Researcher: The target is the PTS system lactose-specific EIIA component from Lactobacillus: MDLENQSKEQKIQLMAFEIISNSGDAFDYFYQSVEKAQNANFKEAEILQKKGNESLNKAHKSQTGLLVSETNKEDIPYSILMVHAQDHLTMAIFFGRMSKLFINLWKEIHKNE

The starting minibinder is: MWAAIRRLLRKLADHPKQDSVELRRVLREFLARTERRLAALGDSPEAREARRELEEFASDLRENLRIIDEAEARKAAQ

This is the structural model for those sequences.
Amino acid sequence: MDLENQSKEQKIQLMAFEIISNSGDAFDYFYQSVEKAQNANFKEAEILQKKGNESLNKAHKSQTGLLVSETNKEDIPYSILMVHAQDHLTMAIFFGRMSKLFINLWKEIHKNE
Amino acid sequence: MWAAIRRLLRKLADHPKQDSVELRRVLREFLARTERRLAALGDSPEAREARRELEEFASDLRENLRIIDEAEARKAAQ
């Protein structure tokens, strides 16, 4: 068994899990930010939005680094792991965009109260 | 996850505010991305779980689009 291939496989797995982990963190921050806005805590909501965006940036940088270092040499197991990680990132990006729109709605509701 | 987003969206759809254009655009963008992803993923047994997750996401995006489209149709009929 080639120890260099094992190390490369471990690096790819680590990068994919970092994408998934940072995507999950971003989703959690965005969800919390909407909860804060529902309670009119808009300063805290903005802080949580910033943290969510920072987690997204980390996940995106890991995705970019993985794509640059990955070749088409090993398409089977690492392609599927990458698809899984990329899907989690996409879902977090989606909710980040939606959460900002939801916060704007809560700001309008509380202004009119 | 998806139920929480749908609950928040329904609250938005009940308001007269006009952010529906941006909400629909974002939903359409991610539905198109998800459909392209599904088409590229193929039918292999190794991709089965990823395919299931993407199909669930696409289904939720379509349901959210239906909610927004109905709300906009009601507003346009006034």
């Amino acid at each position: 068994m080639d120890l260099e291939n094992q190390s490369k496989e471990q690096k790819i797995q680590l990068m994919a899990f970092e994408i998934i982990s940072n995507s999950g963190d971003a989703f959690d921050y965005f969800y919390q930010s909407v909860e804060k806005a529902q309670n009119a805590n808009f300063k805290e909501a903005e802080i949580l939005q910033k943290k969510g965006n920072e987690s997204l940036n980390k996940a995106h940088k890991s995705q970019t680094g993985l794509l640059v270092s990955e070749t088409n040499k090993e398409d089977i197991p690492y392609s599927i792991l990458m698809v899984h990680a990329q899907d989690h990132l996409t879902m977090a990006i989606f909710f980040g965009r939606m959460s900002k729109l939801f916060i704007n709605l809560w700001k309008e509701i509380h202004k009119n109260e | 996850m998806w139920a929480a987003i749908r609950r928040l969206l329904r609250k938005l759809a009940d308001h007269p505010k006009q952010d529906s254009v941006e909400l629909r655009r974002v939903l359409r963008e991610f539905l198109a991305r998800t459909e392209r992803r599904l088409a590229a993923l193929g039918d292999s047994p190794e991709a089965r779980e990823a395919r299931r997750e993407l199909e669930e996401f696409a289904s939720d995006l379509r349901e959210n689009l239906r909610i927004i489209d109905e709300a906009e149709a009601r507003k346009a009929a006034q």

Every structure and every effect on binding here comes from computation, not experiment.

Is binding gained or reduced with the binder edits I5W and K11M?

Modeller: Greatly reduced, in the prediction, so the start remains the running best. In helix 1, I5 rests against target F27 and F95. Tryptophan adds target F94, M98 and a hydrogen bond to the M91 backbone. M11 meets target V34 and F102, where lysine only grazed Q38 and W106, and binder L9 loses target F102. The added contacts don't explain the drop, and neither edit can be blamed alone.

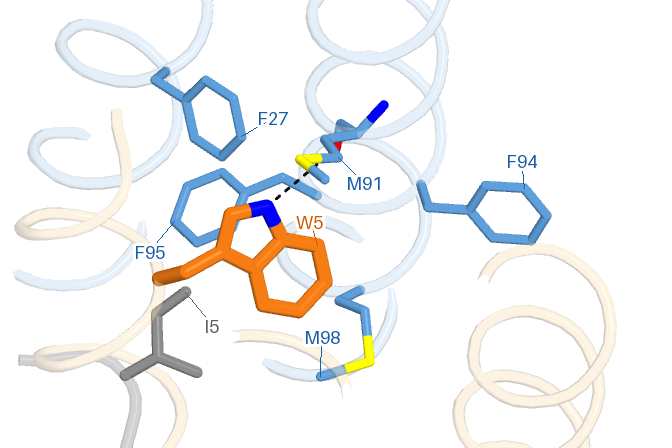
I5W, with the old binder laid onto the new pose, shows the old side chain in gray, the new in orange and target F27, M91, F94, F95 and M98 in blue. Only one of the repeated predictions is pictured each time, with dashes for its possible hydrogen bonds; the description keeps to bonds found in a majority of the models.

Researcher: Does A50L leave binding intact?

Modeller: No, it impairs predicted binding and is dropped. This helix 3 alanine just brushes target D87, whereas leucine presses against V83, H84 and D87. The position may have room only for a small side chain.

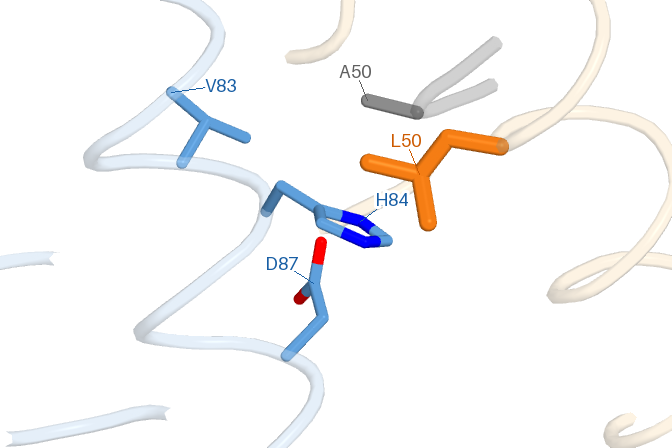
A50L is shown with target V83, H84 and D87.

Researcher: Would L27I with D60N likely compromise the binder's hold on the target?

Modeller: Unlikely; the hold is predicted to tighten, and this mutant becomes the running best. In helix 2, isoleucine keeps leucine's contact with target F94 and adds M98, while position 60 makes no lasting contact either way. Binder A50 now meets target V83, though binder E53 sits near the like charge of target D87. Isoleucine's branching may fit the hydrophobic surface better, but the edits aren't separated.

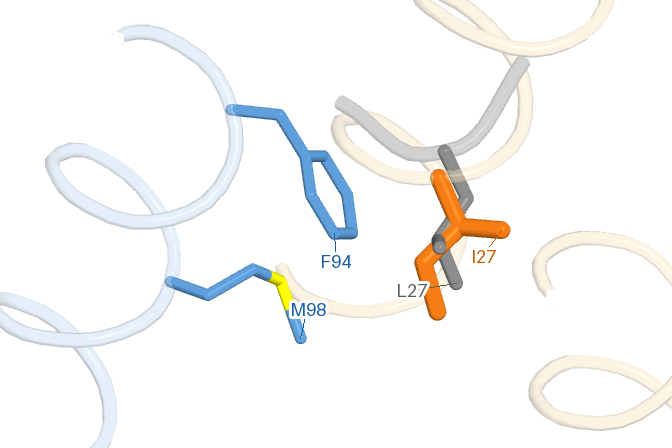
L27I is shown with target F94 and M98.

Researcher: Is binding gained or reduced with K11I?

Modeller: Reduced, by the prediction, so lysine stays. It lies against target W106. Isoleucine touches both W106 and F102, but binder L12 loses its own contact with that tryptophan. A stiff, branched side chain may disturb its neighbour's packing.

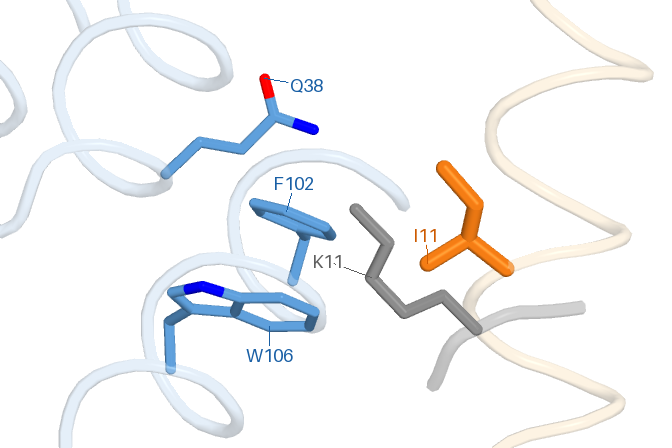
K11I is shown with target Q38, F102 and W106.

Researcher: Does H15E leave binding intact?

Modeller: Yes, and it improves predicted binding, giving a new running best. In the loop after helix 1, histidine touches target I109, and glutamate reaches W106 too. Binder R7 gains a hydrogen bond to target Y31, and binder I5 and L23 pick up target F94 and L105, respectively. Binder F30 loses target T90, and binder R37 its salt bridge to target D87. The benefit may come from the whole interface resettling.

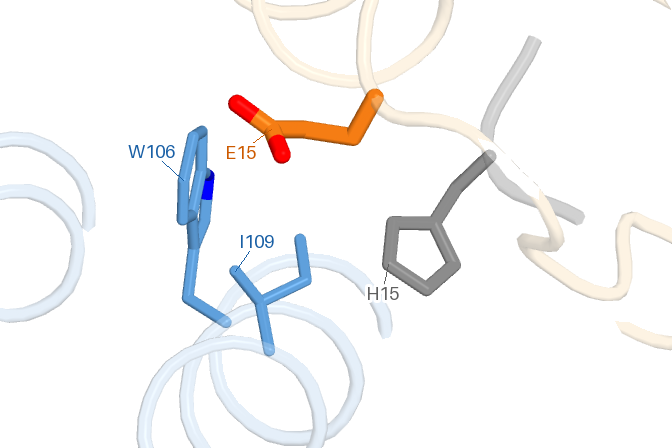
H15E is shown with target W106 and I109.

Researcher: Would Q18F, E22G, L23F and E53L together likely compromise the hold?

Modeller: Unlikely; the modelled hold tightens, and all four join the running best. In helix 3, L53 gives up glutamate's hydrogen bond to target H84 and lies against V83, H84 and D87, plausibly relieving repulsion from that aspartate. In helix 2, F23 keeps target M98, L101 and F102 but loses L105, and G22 nearly lets go of target L101. Loop residue F18 only skims target L105, where glutamine rested on I109. No single edit can take the credit.

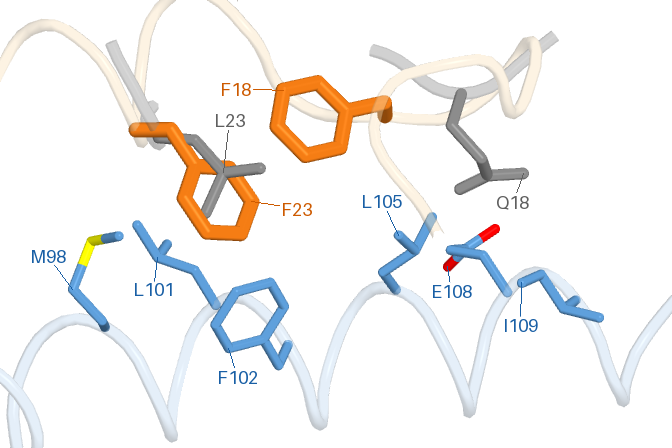
L23F and Q18F are shown with target M98, L101, F102, L105, E108 and I109.

Researcher: Is binding gained or reduced with L9I and E29D?

Modeller: Neither; predicted binding is about unchanged, and neither edit is kept. In helix 1, isoleucine covers target M98 and F102 as leucine does. In helix 2, the shorter acid preserves the salt bridge with target R97.

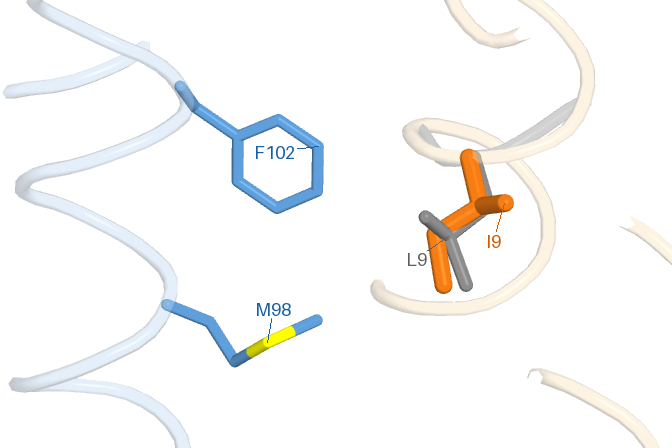
L9I is shown with target M98 and F102.

Researcher: Do L12H and F57M leave binding intact?

Modeller: Yes, essentially untouched in the prediction, so the running best stands. In helix 1, H12 retains target F102, L105 and W106 and adds hydrogen bonds to Q38 and W106. In helix 3, M57 keeps target T90 but loses M91. The effects may cancel, or both may be small.

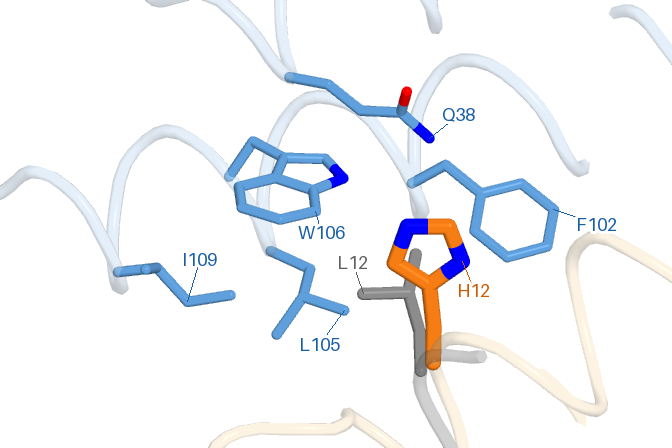
L12H is shown with target Q38, F102, L105, W106 and I109.

Researcher: Would W2R, L12F, F23L and F57D likely compromise the hold?

Modeller: Yes, a weaker hold is expected, and the mutant is set aside. D57 trades packing against target T90 and M91 for a negative charge near target D87. Binder R2 loses target F94 and binder L23 loses target F102, although F12 adds target V34. Repulsion and lost aromatic packing are plausible causes, but their shares are unknown.

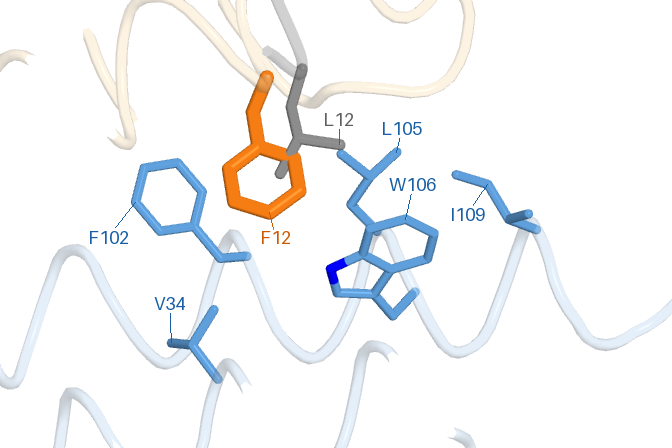
L12F is shown with target V34, F102, L105, W106 and I109.

Researcher: Is binding gained or reduced with L9K, E15D, E46L and E49L?

Modeller: Sharply reduced, as computed, so none is carried forward. In the running best, binder L9 touches target M98 and F102, and binder E15 touches target I109. In helix 3, E46 meets target S79, while E49 lies on target I80 and hydrogen-bonds to H84. The mutant cannot be placed reliably, so its contacts are unknown. Lysine facing a hydrophobic patch is one possible cause.

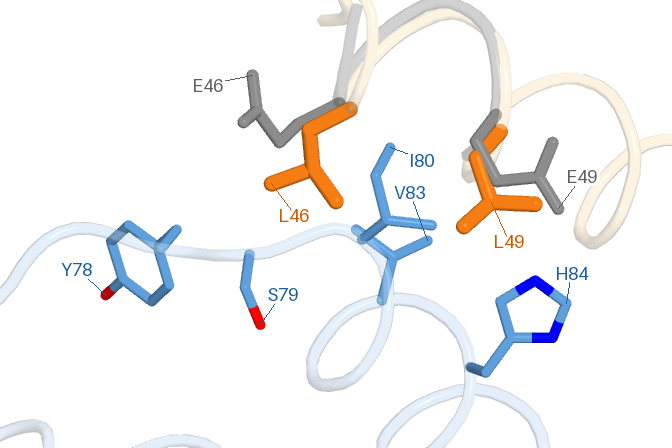
E46L and E49L are shown with target Y78, S79, I80, V83 and H84, with the mutant laid onto the earlier design's pose.

Researcher: Do A4L and I5W leave binding intact?

Modeller: Yes, predicted binding hardly moves, and the running best is unchanged. Binder position 4 stays on target Y31. W5 keeps target F95 but exchanges F27 and F94 for M98, S99 and F102, while binder L8 and L9 lose target F95 and M98, respectively. Packing seems mostly redistributed. Tryptophan can thus be tolerated here, so the earlier drop may reflect K11M or the different background.

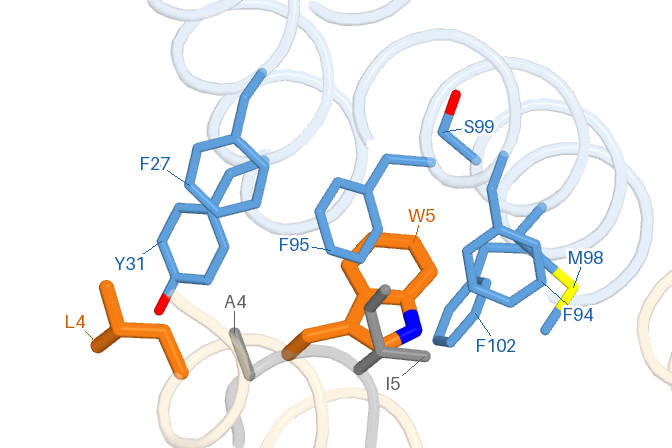
I5W and A4L are shown with target F27, Y31, F94, F95, M98, S99 and F102.

Researcher: Would A4D, L9M, F23Y and E46S likely compromise the hold?

Modeller: Unlikely; the modelled hold stays about the same, and the edits aren't adopted. Y23 keeps phenylalanine's contacts and adds a hydrogen bond to the backbone of target L101. Binder D4 adds target F27 and binder S46 adds target I80, while M9 keeps target F102 but loses M98. The extra contacts bring no net benefit in this combination.

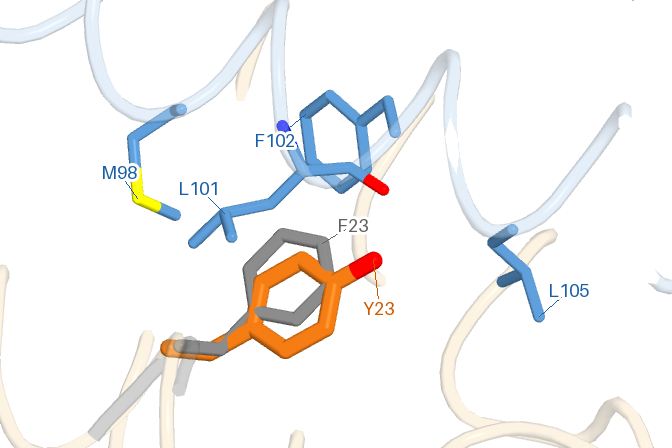
F23Y is shown with target M98, L101, F102 and L105.

Researcher: Is binding gained or reduced with L12N?

Modeller: Neither, in the prediction, so leucine stays. Asparagine still lies against target F102, L105 and W106, and it hydrogen-bonds to W106. That bond may just repay the cost of taking a polar group out of water.

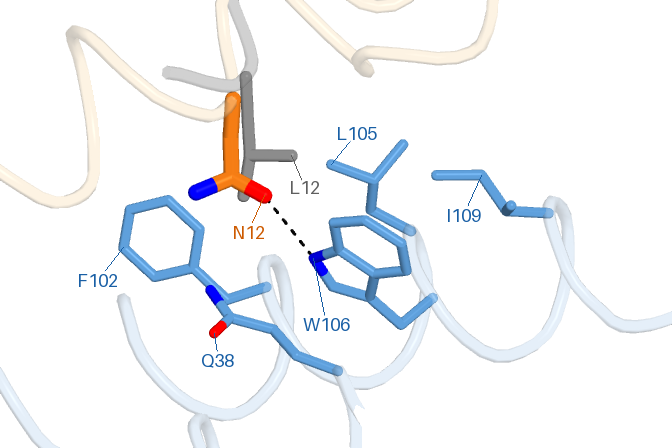
L12N is shown with target Q38, F102, L105, W106 and I109.

Researcher: Do W2Y and E49F leave binding intact?

Modeller: Yes, computed binding is much the same, and neither is kept. Near the start of helix 1, tyrosine holds target M91 but loses F94, which binder F57 picks up. F49 keeps target I80 and swaps H84, including its hydrogen bond, for V83. New hydrophobic packing may offset the losses.

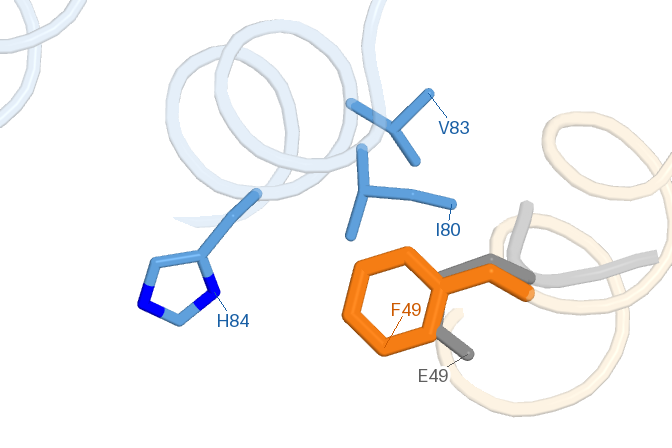
E49F is shown with target I80, V83 and H84.

Researcher: Would L61W likely compromise the hold?

Modeller: Yes, it is predicted to weaken it, so leucine remains. In helix 3, L61 touches target F94, and tryptophan adds M91. However, binder W2, L9 and E46 lose target F94, M98 and S79, respectively. The large ring may displace useful packing, even though binder R37 regains its salt bridge with target D87.

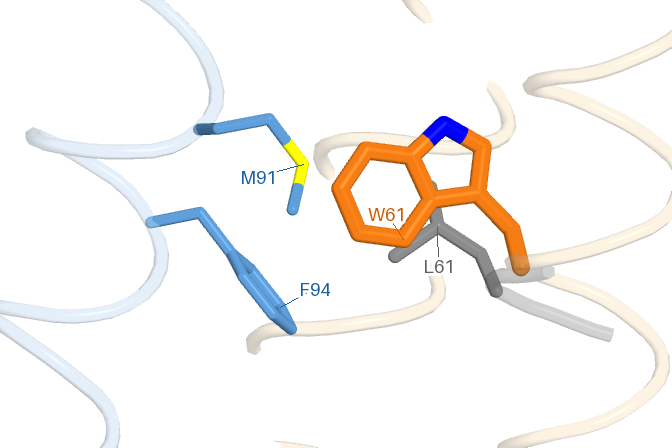
L61W is shown with target M91 and F94.

Researcher: Is binding gained or reduced with E15K?

Modeller: Neither; it is essentially unchanged in the model, and glutamate stays. Both side chains rest on target I109. Tolerance of the reversal suggests that negative charge is not what makes H15E helpful.

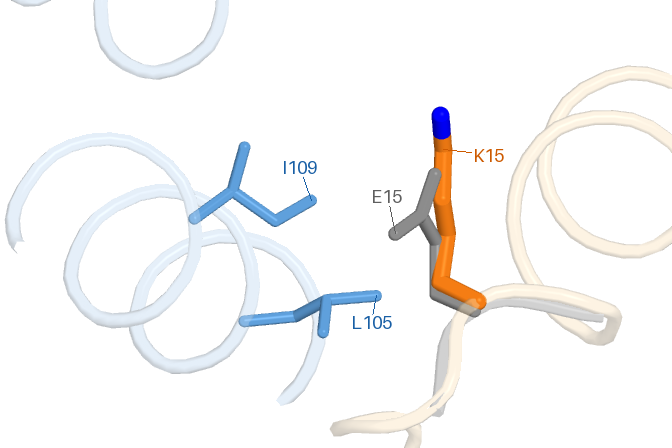
E15K is shown with target L105 and I109.

Researcher: Does Q78R leave binding intact?

Modeller: Yes, predicted binding is essentially untouched, and the edit isn't kept. Neither residue makes lasting contact with the target from the binder's C-terminal tip.

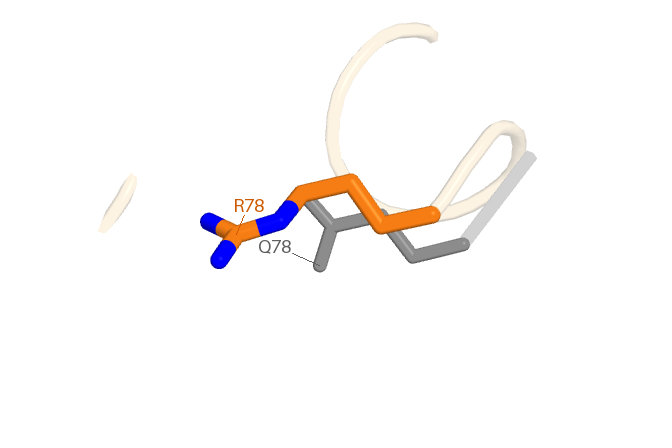
Q78R is shown with no target residue close enough to draw.

Researcher: Which design is best overall?

Modeller: The one carrying H15E, Q18F, E22G, L23F, L27I, E53L and D60N. It has a confidently modelled interface and is predicted to bind far better than the start: MWAAIRRLLRKLADEPKFDSVGFRRVIREFLARTERRLAALGDSPEAREARRLLEEFASNLRENLRIIDEAEARKAAQ

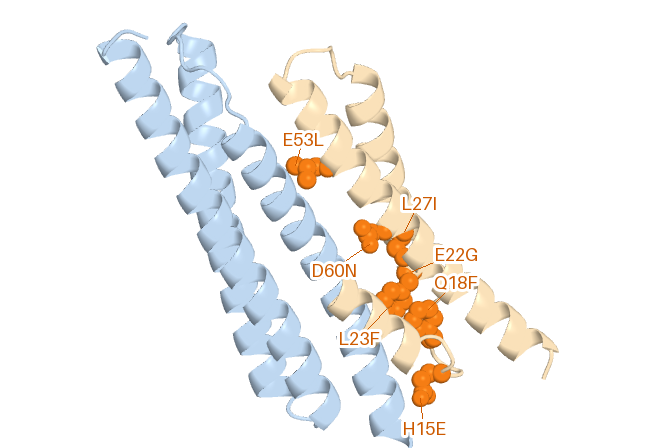
The whole final complex shows the target in pale blue, the binder in pale orange and the side chains that differ from the start as orange spheres.

Researcher: What does this target want from a binder?

Modeller: The predictions favor hydrophobic coverage of its helical face. In binder helix 1, W2, I5, L8, L9 and L12 cover target F27, Y31, V34 and the nonpolar residues from M91 to W106. In helix 2, F23, V26, I27 and F30 gather around target F94, M98 and L101. In helix 3, L53, F57 and L61 span target V83 to F94. Polar contacts complete the interface: an acid at binder 29 for target R97, binder K11 for target Q38, and binder K17 for target N112.

On the binder, position 12 also accepts asparagine, and position 15 takes either charge. In combined mutants, aromatics suit positions 2 and 23, and other medium-sized nonpolar residues suit position 9. The predictions disfavor leucine at 50, tryptophan at 61 and isoleucine at 11, although each touches more of the target itself. Less certainly, because those edits come in groups, they favor keeping charge off position 9 and keeping acids off positions 53 and 57, near target D87.